A surface made largely of prolines, alanines, leucines and methionines offers few side chains for hydrogen bonding, so a binder has to cover an uneven, greasy patch while accommodating exposed backbone and scattered charges. Such was the site on this target, a DUF2505 domain-containing protein from Brevibacterium.

Target sequence: MKEFSLTVDSPRTPAAVRSALLSPQSWEARGALSAEADAGGLTAVLPLRADQLPEAARRFAAGDASLRVRIDGDAEAAPAAPLNLMLTVPGAPVEVRVALTVRPGAEAEHSVLDAQAQVVSSVPLMGGMIESALEPFVRQHLAEQLHEIAHLG

Starting binder, a 64-residue minibinder: MTPRERLSARNLAALVLLAFDKRGISDPEIIVRAGRTALYAYASPEVAEEALRLIREELRRRSQ

Modelled complex:
């Protein structure tokens, strides 16, 4: 597996950020193809566009490729309670696991999102190469998504 | 083969090519040999062979 961490600052309170992360409306506003909340968290499906891929991989992207996001977290838990994210692409032997916390920032009514991420591929012999090749793109995409949800539109 | 299997073969081919591109390895014989071993260890023979077909097709395109 390939591990990395991210920090994202937000001008929103921890409660507001947590609510946005667990809100189908917030994901739909950011372009999700679908988003549904349940008792344990949220599932969203996002479009995965070919222009978000390295040139070498773009020829193989299906025109309607998607990213499935599962967030596990108790909607009634305290704002700082951890969230666990699982990102997958249907038909691809790769998953991204994220432990996410939303804590108070230095300024009043601000937050800091701390993400600890793992890129995991189950392809024998090549899993480590695949993980390393994907990590920069996963890091950039995750940073962009967290920033968009943590900020007002 | 099924649409799901076809998607899997496309994704696997892309990941193999991406992995070798990131390592700076462009030799088609190395890519196909190592890719074949990994693909057969992961996927059904049908999916592995389709992924290899896509890889070979792309490597031929690059050689033009």
């Amino acid at each position: 597996m390939k591990e990395f961490s991210l920090t994202v600052d937000s001008p929103r309170t921890p409660a507001a950020v947590r609510s946005a992360l667990l809100s189908p409306q917030s994901w739909e506003a950011r372009g999700a193809l679908s988003a549904e909340a349940d008792a344990g968290g949220l599932t969203a499906v996002l479009p995965l566009r070919a222009d978000q891929l390295p040139e070498a991989a773009r020829r193989f992207a299906a025109g309607d490729a998607s990213l499935r996001v599962r967030i596990d977290g108790d909607a009634e838990a305290a704002p700082a309670a951890p969230l666990n994210l699982m990102l997958t692409v249907p038909g691809a032997p790769v998953e991204v696991r994220v432990a996410l916390t939303v804590r108070p920032g230095a300024e009043a009514e601000h937050s800091v999102l701390d993400a600890q991420a793992q890129v995991v591929s189950s392809v024998p012999l090549m899993g480590g190469m695949i993980e390393s090749a994907l990590e920069p793109f996963v890091r950039q995409h995750l940073a962009e998504q967290l920033h968009e949800i943590a900020h007002l539109g | 083969m099924t649409p799901r299997e076809r998607l899997s073969a496309r994704n696997l081919a892309a990941l193999v090519l991406l992995a070798f591109d990131k390592r700076g390895i462009s030799d088609p014989e190395i890519i196909v040999r190592a890719g074949r071993t990994a693909l057969y260890a992961y996927a059904s023979p049908e999916v592995a062979e389709e992924a290899l077909r896509l890889i070979r097709e792309e490597l031929r395109r690059r050689s033009q």

All structures and all effects of substitutions were computed predictions, and none was measured.

In the starting design, the binder's first helix lay across target Phe60, the loop around Pro93 and the helix bearing Ile130 and Leu134. Its second helix met the target loop from Ser122 to Met126, and its third reached target Arg59. Each substitution was made in the binder, on the best design so far.

## Variant 1: Tyr42

Tyrosine 42, in the second helix, was changed to phenylalanine. The tyrosine had rested against target Pro93, Ser122 and Pro124. The variant ranked worse than the starting design. Phenylalanine kept those neighbours and added Val123, while binder Ala13 lost touch with target Phe60. The missing hydroxyl may have suited this partly polar loop, although it had shown no hydrogen bond to the target.

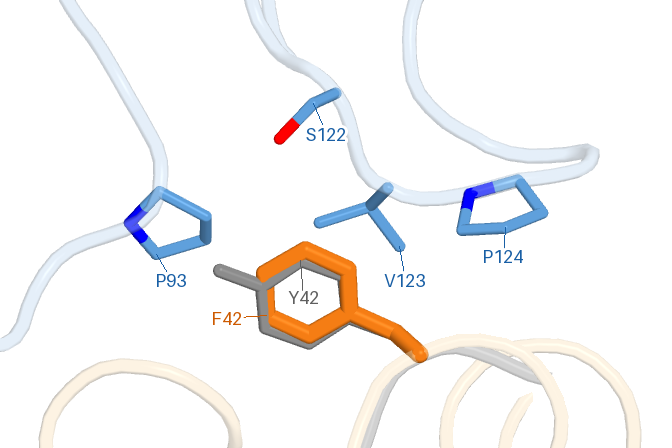
Tyrosine 42 (gray, old) to phenylalanine (orange, new), with target Pro93, Ser122, Val123 and Pro124 in blue. Dashes in these pictures mark polar contacts in a single prediction; the discussion ignores those that don't recur across predictions.

## Variant 2: Glu58

Glutamate 58, in the third helix, was changed to arginine. It had formed a salt bridge with target Arg59 and leaned on Phe60. Computed binding went down sharply. Both interactions vanished, as did the contact of binder Ala13 with target Phe60. The new positive charge sat close to target Arg59, probably turning attraction into repulsion.

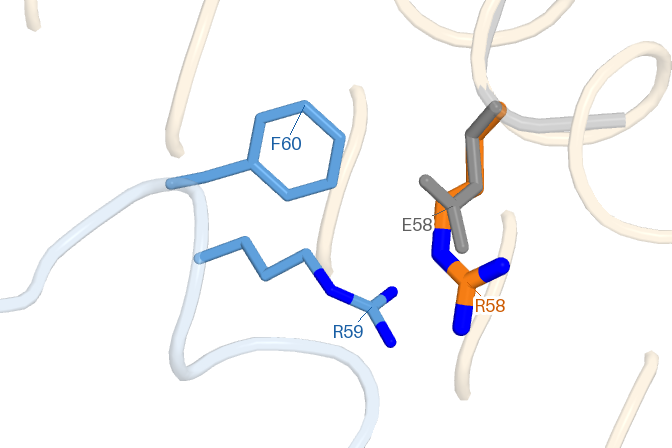
Glutamate 58 to arginine, beside target Arg59 and Phe60.

## Variant 3: Ala38

Alanine 38, whose methyl group met target Met126 from the second helix, was changed to lysine. The result was a large predicted loss. The binder could no longer be placed reliably, so no new contacts could be read. A long, charged side chain probably found neither room nor enough water against the methionine.

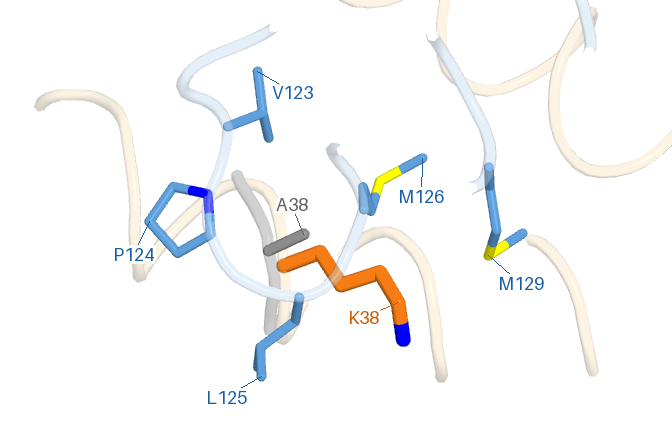
Alanine 38 to lysine, with target Val123, Pro124, Leu125, Met126 and Met129.

## Variant 4: Lys22

Lysine 22, late in the first helix, was changed to methionine. It had touched target Ala133 and Phe137. This variant ranked about level with the starting design and was not kept. Methionine held on to Ala133 alone, suggesting that neither the charge nor the reach to Phe137 mattered much.

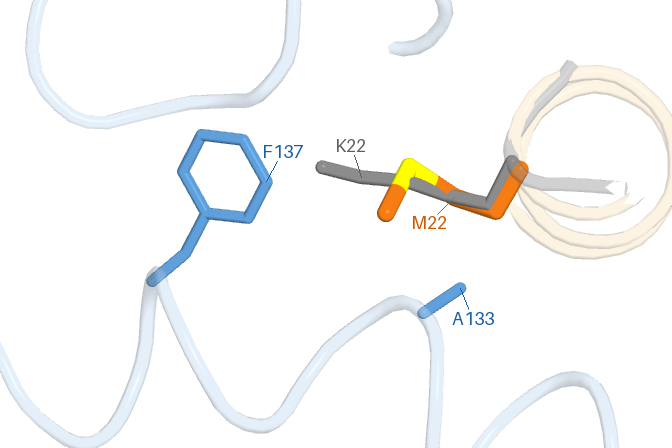
Lysine 22 to methionine, near target Ala133 and Phe137.

## Variant 5: Ala38

Alanine 38, the neighbour of target Met126, was next changed to methionine. The variant scored far below the starting design, and its position on the target was uncertain. Since an uncharged, greasy chain fared as poorly as lysine, size was the likelier problem: the second helix seemed to approach the target too closely for a long side chain.

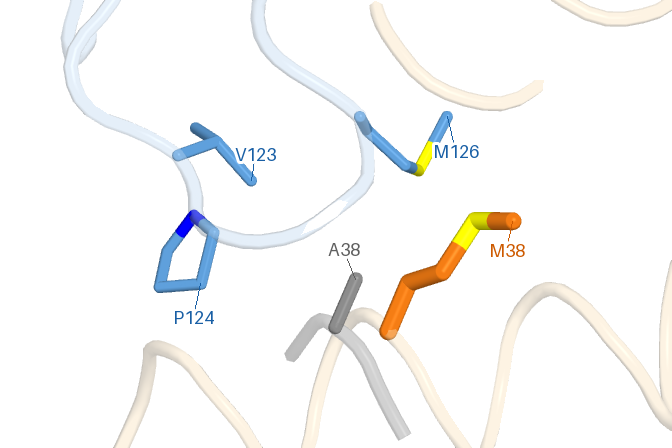
Alanine 38 to methionine, with target Val123, Pro124 and Met126.

## Variant 6: Leu54

Leucine 54, in the third helix, was changed to isoleucine. The leucine had only grazed target Phe60. The variant ranked lower than the starting design. Isoleucine made fuller contact with Phe60, but binder Ala13 lost its own contact with that ring. Branching nearer the backbone may have disturbed how the helices fitted around it.

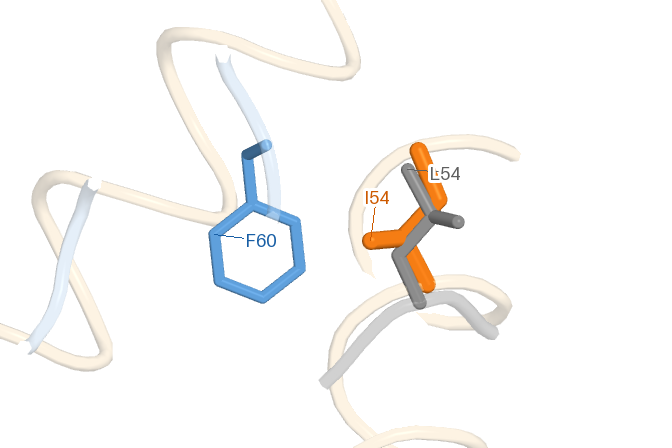
Leucine 54 to isoleucine, next to target Phe60.

## Variant 7: Tyr42

Tyrosine 42 was changed to tryptophan, enlarging the ring that lay against target Pro93, Ser122 and Pro124. Computed binding went down relative to the starting design. Tryptophan touched both prolines and Val123, and hydrogen bonded to Ser122. These contacts did not explain the loss, though the larger ring may have fitted the loops less comfortably.

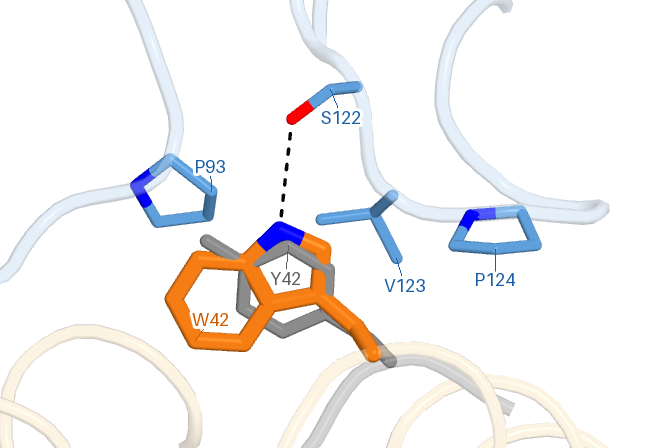
Tryptophan in place of tyrosine 42, among target Pro93, Ser122, Val123 and Pro124.

## Variant 8: Tyr42

Tyrosine 42, with the same target neighbours, was then changed to arginine. This ranked far worse than the starting design. Arginine reached target Pro93 and Pro124 and hydrogen bonded to Ser122, while binder Leu15 parted from target Leu134. Aromatic rings stack well on prolines, and the hydrogen bond apparently could not repay trading a ring for a charge.

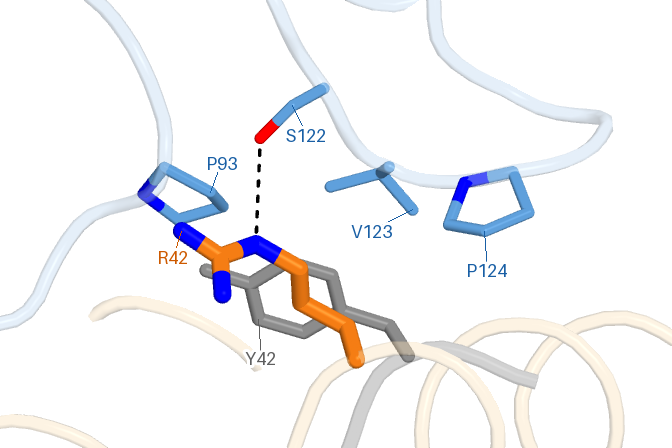
Arginine in place of tyrosine 42, with target Pro93, Ser122, Val123 and Pro124.

## Variant 9: Arg4

Arginine 4, early in the first helix and without any lasting contact with the target, was changed to valine. Computed binding was essentially unchanged, and the starting design remained the best design so far. Valine did not engage the target either, so the position probably lay outside the working interface.

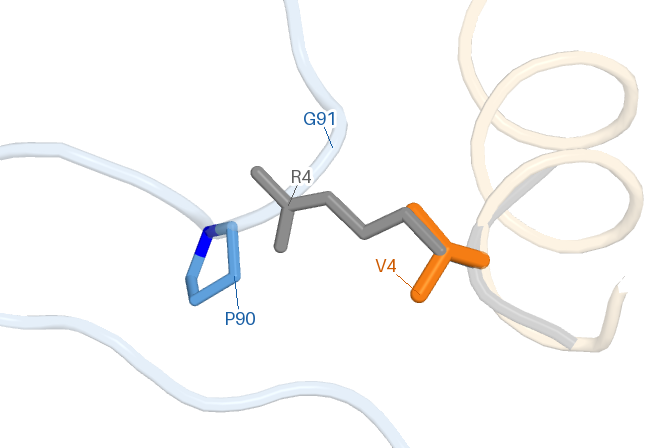
Arginine 4 to valine, shown with target Pro90 and Gly91.

## Variant 10: Asn11

Asparagine 11, in the first helix, was changed to leucine. It had hydrogen bonded to the backbone of target Pro90 and Gly91 and lain against Gly91 and Ala92. The substitution brought a large predicted gain, and this variant became the best design so far.

Leucine gave up the hydrogen bonds, stayed against target Gly91 and Ala92, and reached Ala61, while binder Tyr42 lost contact with target Ser122. The space between the two alanines probably suited a nonpolar side chain. An amide must shed water to enter such a spot, and its hydrogen bonds may barely cover that cost. Leucine's greater preference for helices could also have helped.

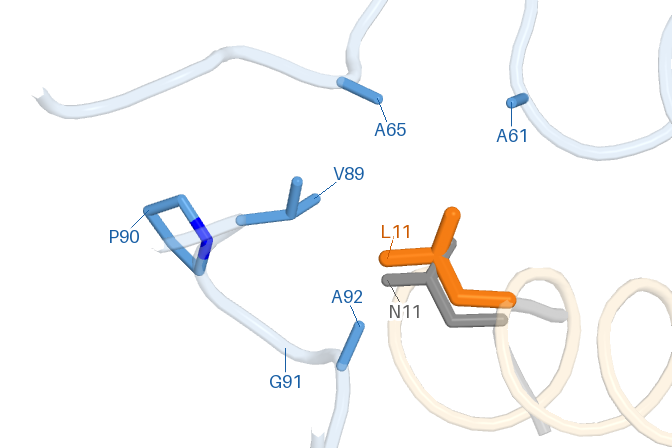
Asparagine 11 to leucine, with target Ala61, Ala65 and Val89 through Ala92.

## Variant 11: Tyr42

With Leu11 carried forward, tyrosine 42 was changed to isoleucine. Its ring had by now rested on just Pro93 and Pro124 of the target. The variant scored below the best design so far. Isoleucine touched Val123 and Pro124 but missed Pro93.

Elsewhere, binder Asp21 gained contact with target Ala56, but binder Leu11, Leu15 and Ala19 lost target Ala61, Leu134 and Ile130, respectively. The shorter side chain seemed unable to span the two loops, perhaps letting the first helix shift.

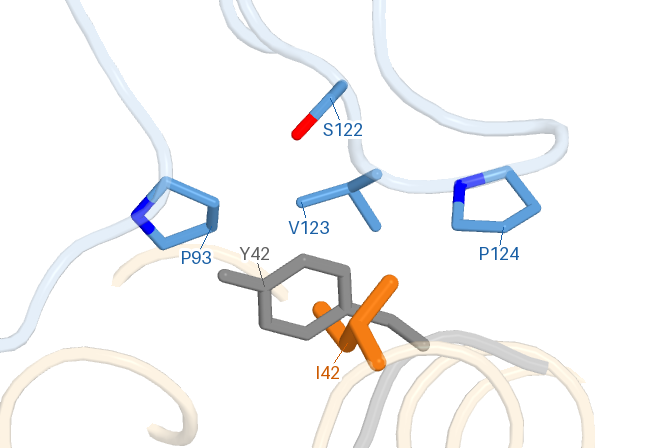
Tyrosine 42 to isoleucine, beside target Pro93, Ser122, Val123 and Pro124.

## Variant 12: Leu15

Leucine 15, midway along the first helix, was changed to phenylalanine. It had nestled among target Pro93, Val94, Ile130 and Leu134. A large predicted loss followed. Phenylalanine kept all those neighbours and added Ala92, and binder Tyr42 picked up target Ser122 and Val123. The added contacts did not account for the loss; plausibly the rigid ring crowded a pocket that leucine already filled.

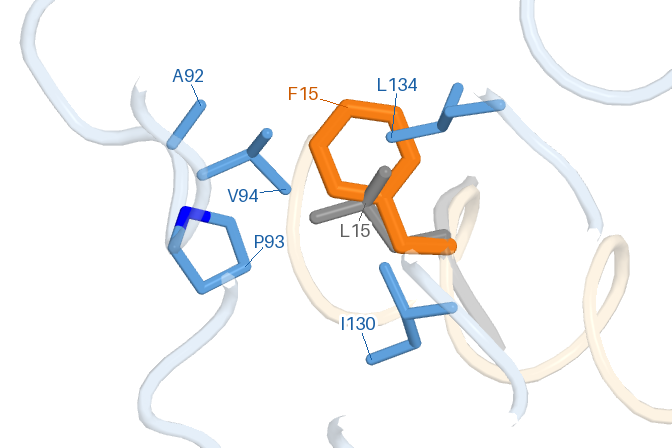
Leucine 15 to phenylalanine, among target Ala92, Pro93, Val94, Ile130 and Leu134.

## Variant 13: Leu18

Leucine 18, a helical turn further on, was changed to glutamine. It had sat against target Pro54, Ala133 and Leu134. The variant ranked far lower than the best design so far, and no dependable arrangement of the complex emerged. The likely cause was a polar amide placed among side chains that could offer it no hydrogen bonds.

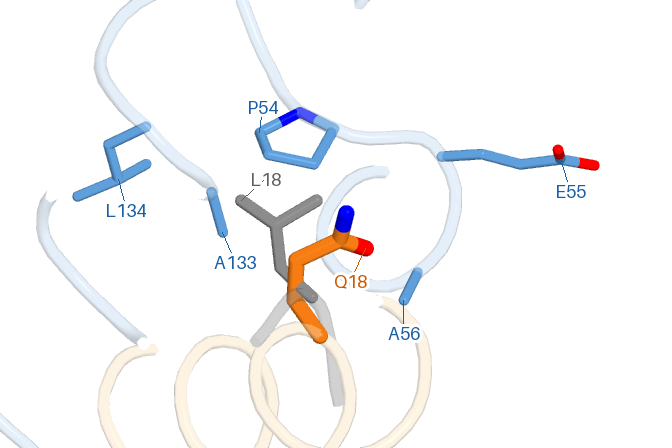
Leucine 18 to glutamine, with target Pro54, Glu55, Ala56, Ala133 and Leu134.

## Variant 14: Lys22

Lysine 22, which in the Leu11 design touched only target Ala133, was changed to threonine. The ranking hardly moved, and lysine stayed. Threonine made the same contact, which suggested that a short, neutral side chain could do what the lysine did.

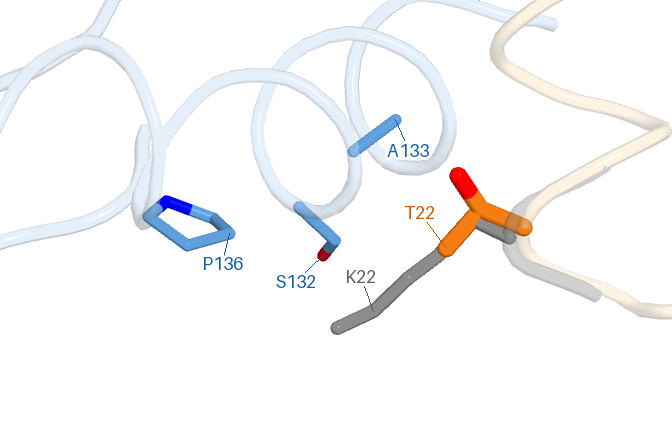
Lysine 22 to threonine, near target Ser132, Ala133 and Pro136.

## Variant 15: Ala19

Alanine 19, which faced target Met129 and Ile130 from the first helix, was changed to valine. There was no clear predicted gain or loss, so alanine was retained. Valine kept both contacts and added target Met126. Binder Tyr42 gained target Val123, but binder Phe20 lost target Met129, so the extra bulk seemed to redistribute the packing without improving it.

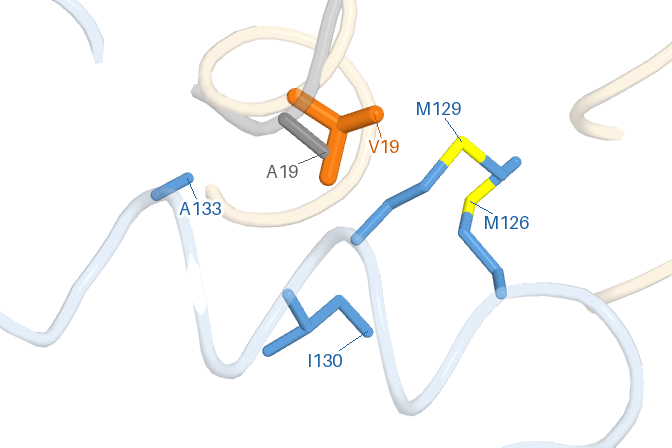
Alanine 19 to valine, with target Met126, Met129, Ile130 and Ala133.

## Variant 16: Lys22

Lysine 22, still against target Ala133, was changed to serine. The variant scored about the same as the best design so far and was set aside. Even this small side chain reached Ala133, another sign that lysine's length and charge contributed little.

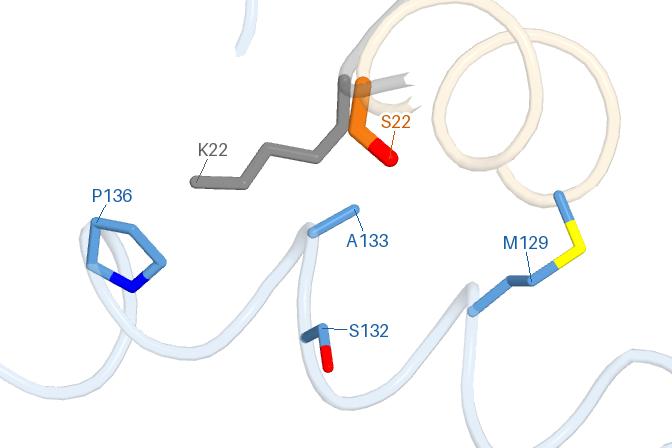
Lysine 22 to serine, alongside target Met129, Ser132, Ala133 and Pro136.

## Variant 17: Phe20

Phenylalanine 20, in the first helix, was changed to glutamine. Its ring had covered target Met126 and Met129. Computed binding went down. Glutamine only brushed Met126 and no longer met Met129. Methionine sits favorably against aromatic rings, and a flexible amide was probably a poor replacement for that broad face.

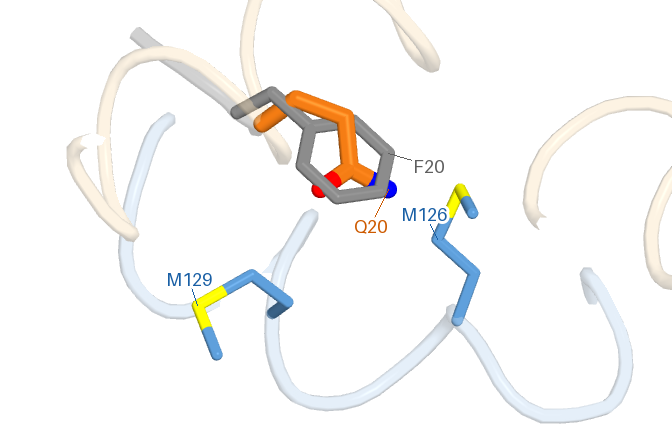
Phenylalanine 20 to glutamine, beside target Met126 and Met129.

## Variant 18: Lys22

Lysine 22, whose sole target partner was Ala133, was changed to histidine. The variant ranked higher than the best design so far, and the substitution was kept. Histidine lay against both Ser132 and Ala133 of the target. Methionine, threonine and serine had removed the charge without benefit, so the gain more likely came from the flat ring covering more of the target helix.

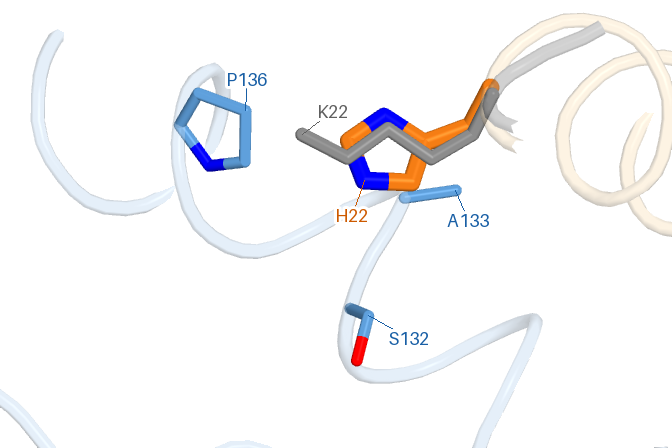
Lysine 22 to histidine, with target Ser132, Ala133 and Pro136.

## What the predictions favored

The best design overall combined asparagine 11 to leucine with lysine 22 to histidine, and it ranked far better than the starting design.

Final binder: MTPRERLSARLLAALVLLAFDHRGISDPEIIVRAGRTALYAYASPEVAEEALRLIREELRRRSQ

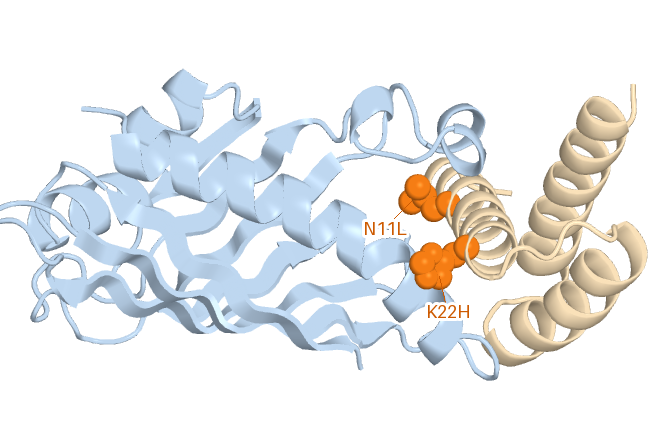
The final complex, with the target pale blue, the binder pale orange and the side chains that differ from the start as orange spheres.

The predictions favored a nonpolar, closely fitted face on the binder's first helix: Leu11 between target Ala61 and Ala92, Leu15 in the pocket by target Val94 and Ile130, Leu18 against target Pro54 and Leu134, and Phe20 over the target methionines. Amides were poorer choices at binder positions 11, 18 and 20, as was phenylalanine at 15. Position 19 accepted alanine or valine, and position 22 tolerated several side chains but did best with histidine.

On the binder's other helices, they favored a small Ala38 against target Met126, Tyr42 across target Pro93 and Pro124, leucine over isoleucine at 54, and an acidic Glu58 opposite target Arg59. The choices to avoid most were long side chains at 38 and arginine at 42 or 58. Added contacts and hydrogen bonds were unreliable guides, and predicted binding seemed to depend more on matching each side chain's size and polarity to its surroundings.